# Reshaping a nanobody against norbelladine O-methyltransferase

The nanobody studied here covers a patch of helices and loops on norbelladine O-methyltransferase. Much of the patch comes from the start of the target chain, where hydrophobic side chains lie among charged ones, and later segments add a neighboring site with an acid, a base and a tryptophan. All structures and binding outcomes below are computed predictions, and none was measured.

Target sequence: MQYILQTSVYPREHEQLKALREETMHHRWAVMSVPPDEGRLLSLLLKLMNAKKTIEVGVFTGYSLLTTALALPKDGKITAIDIDKSNYETIGRKYAQRAGVEDKIEFIESEALSVLDKLVLELKEDELFDFAFVDADKANYTNYHERLLKLVRIGGVIMYDNTLWGGSVLAPANSKVDRETDGIIRINKQLAVDPRIEISQVCIGDGVTICMRIA

Starting nanobody: QVQLVESGGGLVQAGGSLRLSCAVSGRTSSVAAVGWFRQAPGKEREFVAGIELRYGYTYVADSAKGRFTISRDNAKNSVYLQMDSLKPEDTALYYCAANLRYGEYALDDEEEYDYWGQGTQVTVSS

Co-folded model of the target and the binder:
């Protein structure tokens, strides 16, 4: 782990992303943030597919949001959703401003399902997202999945964060697990057999599952 | 299975410094975070400082902020609590504890720490 961070992650990290991470890393909830090695993967995926329009469910202080804003072209747009805007407003927003990318971000302070349901009713096929990043309440991942398959274009990507959940996903089949763990187990089972997508789960951060929509 | 052994405690005058060490053994690659807690006589155990070992996230309790620094040495499987500007109210039995979970948790949440050391006594005289 330390070798990868020192050689291929930290040397390439944007100065405003580094500053954001360094401020976030002393927060009592810092372990919720998107780690910088996962940020490098996110940035590369966005660039490889030439993404221009993205949606992010769950923001916290905004490390993945700023990563996305930096990776998109000048005319790129991000719809960012979090039930609590305060961590972004007090910590991450100034780094997006200093990086000159705040104008790409539309932040919606709301429960995400209501926003996603409204978008499903309103968006036309030429208005669909290229990329979705999901890093919010794990119990709702299956509900987010059903909406996002209508909101992300064919050939687009949905990236789910925390899909290993500290290894709790290995709990025996009859075990009582909390709502978050149950939610991750349910989405993992769904993604494994969903014919509308192709997937790859990678052991980065707390597990990431990358889904490409094919139908 | 993780074992934790604290060392570095002792008697020190107010204004002085101590460095506590937490030696971690067993399944050390599975340890996600180490926390320092303390318990003074007649009081409940309280969080002092914590460090997440993969990315270096740290959190220090308000009572110790600016005076205590938590750090790690990966080569020695050790976590350190540097305590400066010590006060008589810092007198306590200091424990290190390990959390094996990677995921979302607060560094100061005592319930997230499953493995505990025996403790080392710190006594600060006036």
């Amino acid at each position: 782990m330390q070798y990868i961070l020192q050689t291929s992650v930290y040397p390439r990290e944007h100065e405003q992303l580094k500053a954001l991470r360094e401020e976030t890393m002393h927060h009592r909830w810092a372990v919720m943030s998107v780690p910088p090695d996962e940020g490098r993967l996110l940035s590369l995926l966005l660039k490889l597919m030439n993404a221009k329009k993205t949606i992010e469910v769950g923001v916290f202080t905004g490390y993945s949001l700023l990563t996305t804003a930096l990776a998109l072209p000048k005319d790129g747009k991000i719809t960012a959703i979090d039930i609590d805007k305060s961590n972004y407003e007090t910590i991450g927003r100034k780094y997006a401003q200093r990086a000159g990318v705040e104008d790409k971000i539309e932040f919606i302070e709301s429960e995400a399902l209501s926003v996603l349901d409204k978008l499903v009713l309103e968006l036309k096929e030429d208005e669909l997202f290229d990329f979705a990043f999901v890093d919010a309440d794990k119990a709702n991942y299956t509900n987010y999945h059903e909406r996002l398959l209508k909101l992300v274009r064919i050939g687009g990507v949905i990236m789910y964060d925390n899909t290993l959940w500290g290894g709790s996903v290995l709990a025996p089949a009859n075990s009582k697990v909390d709502r978050e763990t149950d939610g991750i187990i349910r989405i993992n089972k769904q993604l494994a057999v969903d014919p509308r997508i192709e997937i790859s789960q990678v052991c980065i951060g707390d597990g990431v599952t990358i889904c490409m929509r094919i139908a | 299975q993780v074992q934790l052994v604290e060392s570095g405690g002792g008697l020190v005058q107010a204004g002085g410094s101590l460095r506590l060490s937490c030696a971690v053994s067993g399944r050390t690659s599975s340890v996600a975070a180490v926390g320092w807690f303390r318990q003074a006589p007649g009081k409940e155990r309280e969080f002092v400082a914590g460090i997440e070992l993969r990315y270096g996230y740290t959190y220090v309790a308000d009572s110790a902020k600016g005076r205590f620094t938590i750090s790690r040495d990966n080569a020695k499987n050790s976590v350190y609590l540097q305590m400066d500007s010590l006060k008589p109210e810092d007198t306590a039995l200091y424990y290190c504890a390990a959390n094996l979970r990677y995921g979302e948790y607060a560094l100061d949440d005592e319930e997230e720490y499953d493995y505990w050391g025996q403790g080392t006594q710190v006594t600060v005289s006036s």

Residues are numbered sequentially along each chain, without an antibody numbering scheme. The binder's CDR2 loop lies over target Met1, Leu5 and the stretch from Met25 to Asp37. Its CDR3 loop shares that stretch and extends to target Lys138, Trp165 and Gly205. Each variant is made from, and compared with, the best design so far, called the parent.

## 1. Tyr55Met + Glu104Lys

Under Tyr55Met + Glu104Lys, the interface is predicted to become weaker. In the parent, Tyr55 of CDR2 rests against target Leu5, Pro35, Pro36 and Asp37 and hydrogen-bonds to Asp37. Glu104 of CDR3 lies against target Met32 and Trp165 and forms a salt bridge with Lys138, close to the like-charged Asp135.

The variant cannot be placed reliably on the target, so its contacts are unknown and neither substitution can be blamed alone. The starting design remains the parent.

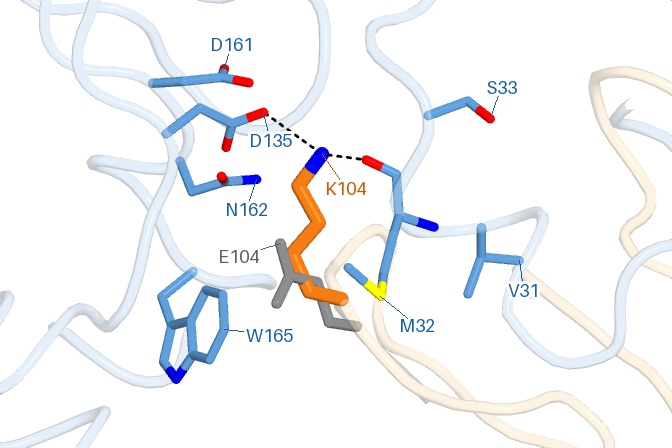
Glu104Lys near target Met32, Asp135 and Trp165, with the old side chain gray, the new one orange and target residues blue. In every panel, a dashed line is a polar contact in that particular model; the text counts only contacts that most of the models share.

## 2. Tyr105Leu

Tyr105Leu is expected to weaken the complex. Both side chains touch target Val31 from this CDR3 position, but their neighbors behave differently. Binder Leu107 gains contact with Val31 and loses its backbone hydrogen bond to target Arg28, while binder Ala106 also loses touch with Arg28. The aromatic ring may therefore help hold the loop in position.

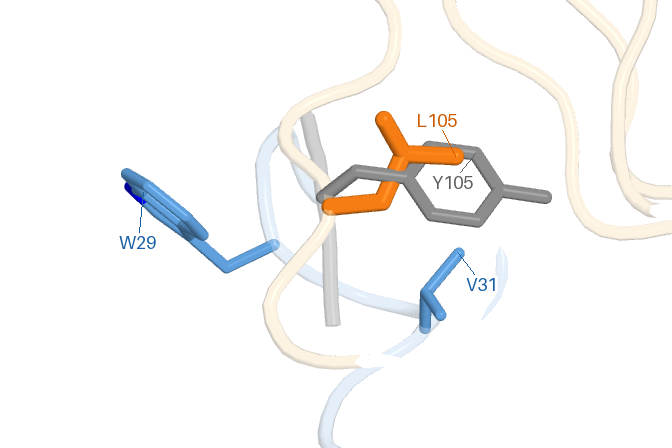
Tyr105Leu beside target Trp29 and Val31.

## 3. Glu104Arg + Ala106Tyr

For Glu104Arg + Ala106Tyr, the predicted binding outlook is roughly neutral. Binder Arg104 stays against target Trp165, leaves Met32 and forms a salt bridge with Asp178, replacing the glutamate's bridge to Lys138. Binder Tyr106 keeps alanine's contacts with target Arg28 and Trp29 and adds a hydrogen bond to Trp29, but the backbone bond from binder Leu107 to Arg28 disappears. Gains and losses may cancel, and neither substitution is kept.

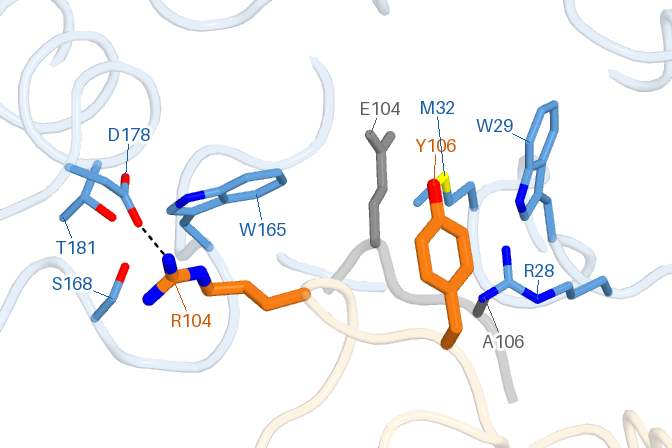
Glu104Arg + Ala106Tyr with target Arg28, Trp29, Trp165 and Asp178.

## 4. Tyr55Trp

The computed verdict on Tyr55Trp is that binding worsens greatly. Tyrosine sits against target Leu5, Pro35 and Pro36 while bonding to Asp37, whereas the tryptophan variant has no dependable bound position. Its larger ring system may fit poorly, and it lacks tyrosine's hydroxyl. Being aromatic is apparently not enough here.

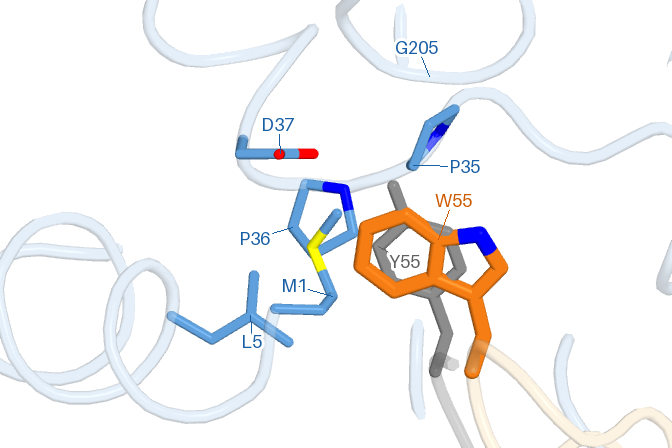
Tyr55Trp among target Leu5, Pro35, Pro36 and Asp37.

## 5. Tyr102Arg

Predicted binding after Tyr102Arg is better than that of the parent. The CDR3 tyrosine lies against target Gly205 and Asp206, while the arginine only grazes target Gly166. Its binder neighbor Arg101 also gains contact with Gly166. A small adjustment of the loop, or positive charge in the vicinity of Asp206, might help, but these sparse contacts do not establish a cause. Tyr102Arg is carried forward in the new parent.

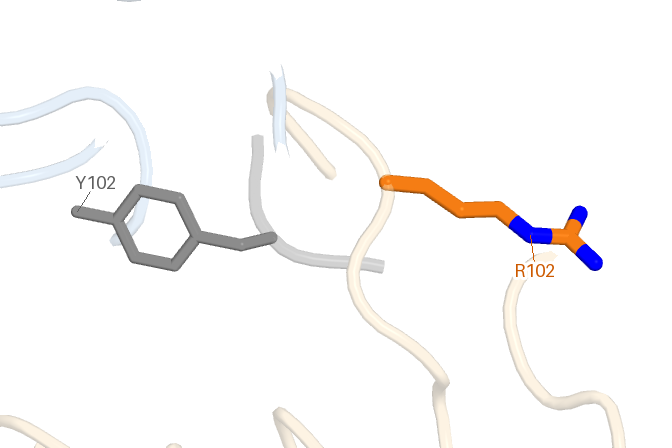
Tyr102Arg, with the old binder laid onto the new pose and no target residue close enough to be drawn.

## 6. Leu107Phe

With Leu107Phe, the modelled interface becomes weaker. This CDR3 position keeps its backbone hydrogen bond to target Arg28, and the new ring settles against that arginine. However, binder Ala106 and Asp108 both lose their packing against Arg28. The ring may crowd out its neighbors, illustrating how an added contact can come at the expense of existing ones.

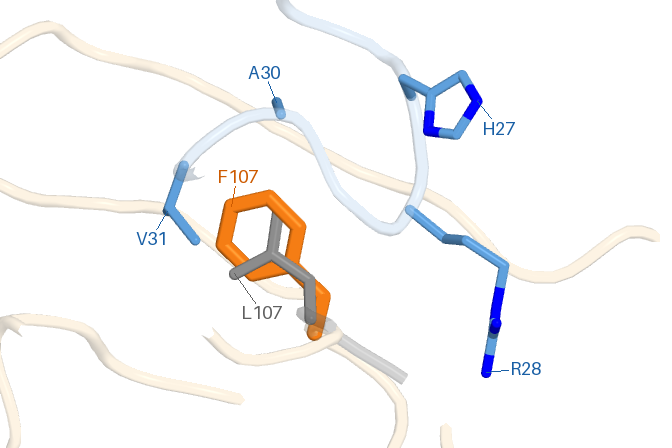
Leu107Phe near target His27, Arg28, Ala30 and Val31.

## 7. Glu104Gln + Leu107Trp

Glu104Gln + Leu107Trp is expected to weaken the complex greatly. The binder's neutral Gln104 only brushes target Asp135 and Lys138, giving up the salt bridge and the packing against Met32 and Trp165. Binder Trp107 retains the backbone bond to target Arg28 and reaches Val31, while binder Tyr57 loses both Val31 and its hydrogen bond to target Ser33.

New contacts, from binder Tyr57 to target Arg21 and binder Arg102 to target Asp206, apparently do not compensate. Either substitution, or both, could be responsible.

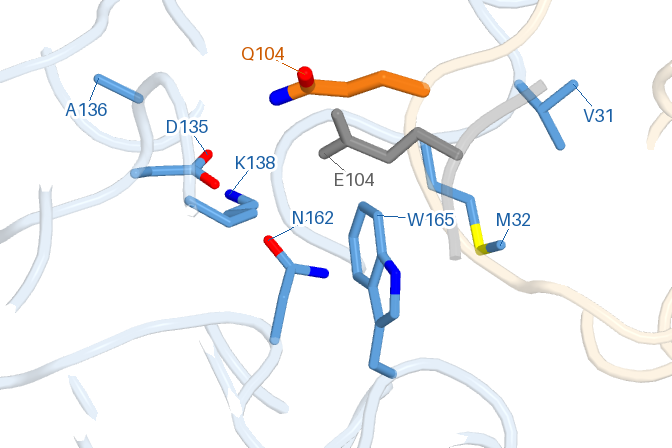
Glu104Gln with target Met32, Asp135, Lys138 and Trp165.

## 8. Tyr57Ser + Arg101Lys

For Tyr57Ser + Arg101Lys, the predicted binding outlook is strongly negative. Tyr57 of CDR2 spans target Met25, Ala30 and Val31 and hydrogen-bonds to Ser33, but the short serine reaches only Met25. Arg101 of CDR3 touches target Gly166 and forms a salt bridge with Asp206, whereas lysine makes no lasting contact despite having the same charge. Binder Tyr55 also loses its packing against target Asp37. Both loops lose contacts, and their contributions cannot be separated.

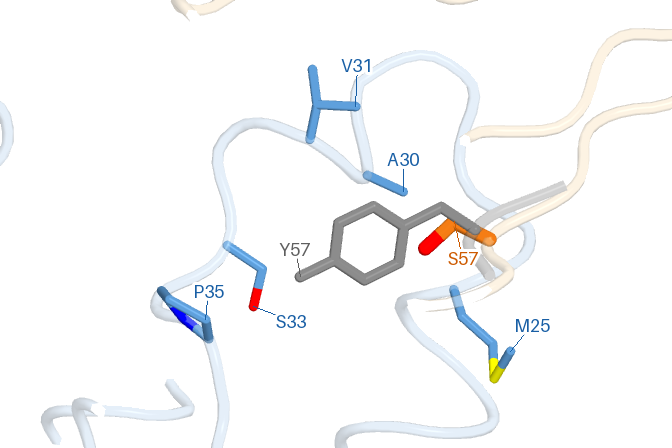
Tyr57Ser beside target Met25, Ala30, Val31 and Ser33.

## 9. Tyr55His + Tyr105Phe

The computed verdict on Tyr55His + Tyr105Phe is worsened binding. In this parent, Tyr55 touches target Met1 as well as its earlier partners, while histidine merely skims Met1 and Pro35 and makes no bond to Asp37. Binder Phe105 preserves the contact with target Val31.

Elsewhere, binder Tyr57 loses its bond to target Ser33, binder Tyr59 gains target His27, and binder Arg102 settles against target Gly166 and Gly167 as Arg101 leaves Gly166. The local losses suggest position 55 as the cause, although this variant does not isolate it.

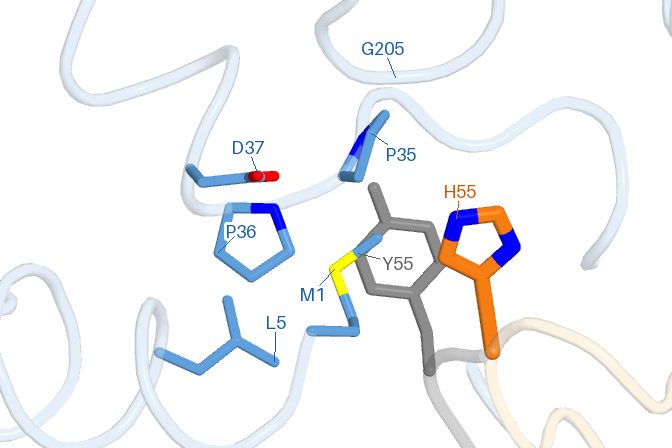
Tyr55His near target Met1, Pro35 and Asp37.

## 10. Tyr55Phe

Predicted binding after Tyr55Phe is far worse than that of the parent. Removing just the hydroxyl eliminates the hydrogen bond to target Asp37 and leaves the ring touching only Pro35. Binder Arg101 also loses target Gly166. A reasonable inference is that the hydroxyl anchors the ring where it can reach the rest of the patch, which is consistent with the earlier replacements at this position.

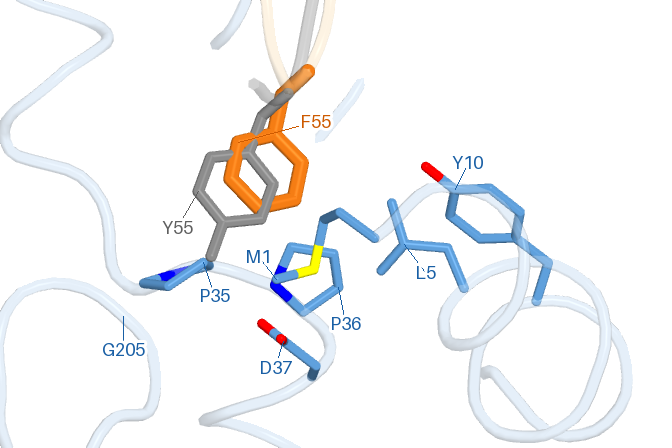
Tyr55Phe among target Met1, Leu5, Pro35, Pro36 and Asp37.

## 11. Arg54Gly + Leu107Ile

Under Arg54Gly + Leu107Ile, the interface is predicted to become stronger. Arg54 of CDR2 rests against target Met1 and hydrogen-bonds to the backbone of Gly205, while glycine retains only a faint contact with Met1. Binder Ile107 keeps the backbone bond to target Arg28.

These contacts do not explain the gain. Glycine might let CDR2 relax, or the beta-branched isoleucine might steady CDR3, but neither can be credited alone. Both substitutions join Tyr102Arg in the new parent.

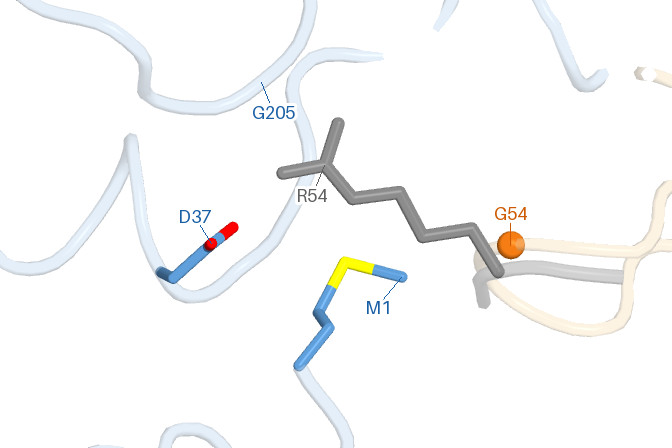
Arg54Gly near target Met1, Asp37 and Gly205.

## 12. Tyr55Trp + Tyr57Val

Tyr55Trp + Tyr57Val is expected to weaken the complex severely. The parent's tyrosines combine broad packing with hydrogen bonds to target Asp37 and Ser33, and without them no trustworthy bound arrangement emerges. Tyr55Trp was already very unfavorable in an earlier parent, so any further cost of the small, nonpolar valine is unknown.

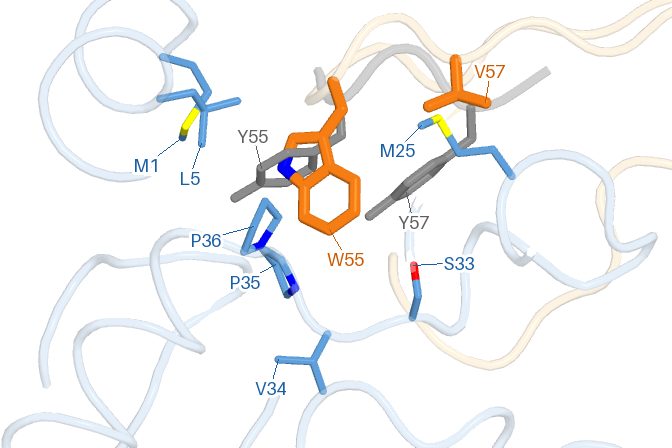
Tyr55Trp + Tyr57Val with target Leu5, Met25, Ser33 and Pro35.

## 13. Glu104Arg

For Glu104Arg alone, the predicted binding outlook is strongly negative. The arginine looks well connected: it keeps the packing against target Met32 and Trp165, hydrogen-bonds to Asn162 and the Met32 backbone, and forms a salt bridge with Asp135. Yet it also puts a positive charge beside target Lys138, formerly the glutamate's partner.

That repulsion may outweigh the new bonds. In variant 3, with Ala106Tyr and a different parent, arginine reaches target Asp178 instead, which may be why it is tolerated there.

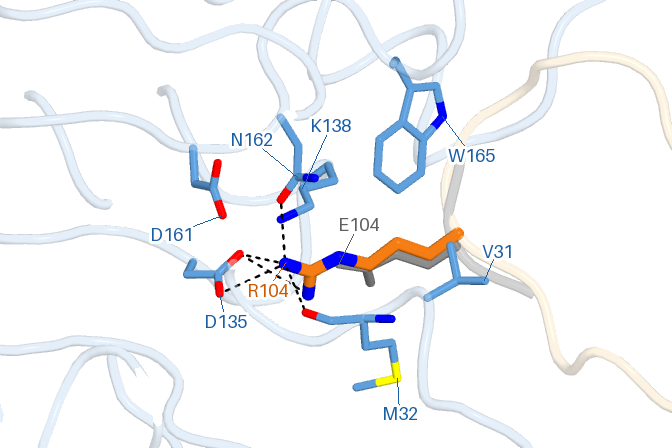
Glu104Arg among target Met32, Asp135, Lys138, Asn162 and Trp165.

## 14. Tyr55Lys + Tyr57Arg

The computed verdict on Tyr55Lys + Tyr57Arg is greatly worsened binding. The parent's rings cover largely nonpolar target residues, including Leu5, Met25, Val31 and Pro35. Flexible, charged side chains probably suit that surface poorly, even with target Asp37 nearby, although the variant's placement is too uncertain to assign contacts. The parent is retained.

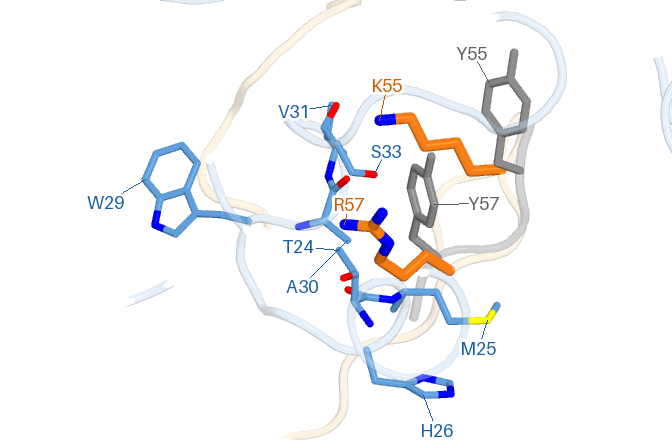
Tyr55Lys + Tyr57Arg, with the variant laid onto the earlier design's pose near target Met25, Ala30, Val31 and Ser33.

## The final design and what the target favors

The best design is variant 11, carrying Arg54Gly + Tyr102Arg + Leu107Ile. It is predicted to bind far better than the starting nanobody, with moderate confidence in the modelled interface.

Final sequence: QVQLVESGGGLVQAGGSLRLSCAVSGRTSSVAAVGWFRQAPGKEREFVAGIELGYGYTYVADSAKGRFTISRDNAKNSVYLQMDSLKPEDTALYYCAANLRRGEYAIDDEEEYDYWGQGTQVTVSS

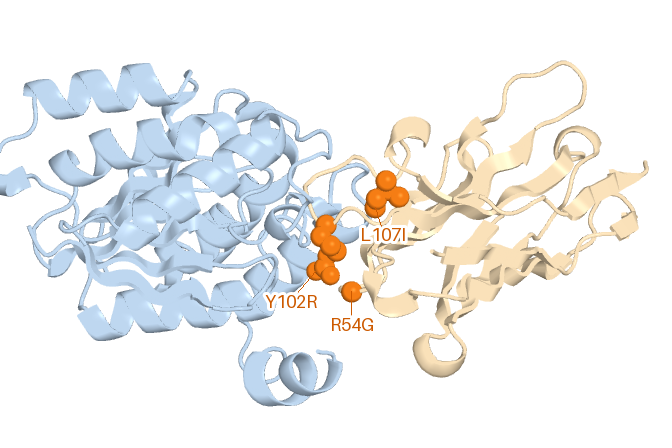
The whole final complex, with the target pale blue, the binder pale orange and side chains that differ from the start as orange spheres.

In CDR2, the predictions favor tyrosines that cover nonpolar surface while making a hydrogen bond: binder Tyr55 to target Asp37, and binder Tyr57 to target Ser33. The evidence is firmest for Tyr55, since Tyr57 is never changed alone. Binder Thr58 adds hydrogen bonds to target Met25 and His26, and binder Tyr59 leans on target Arg28, though neither position is varied.

In CDR3, they favor glutamate at 104 facing target Lys138, and tyrosine over leucine at 105 against target Val31. An aliphatic side chain suits position 107, whose backbone bonds to target Arg28 beside the salt bridge from binder Asp108. The predicted gains leave these interactions intact and come from arginine at 102 and from glycine at 54 together with isoleucine at 107.

The predictions argue against replacing binder Tyr55, even with another aromatic residue, against bulky rings at 107, and against placing positive charge beside target Lys138.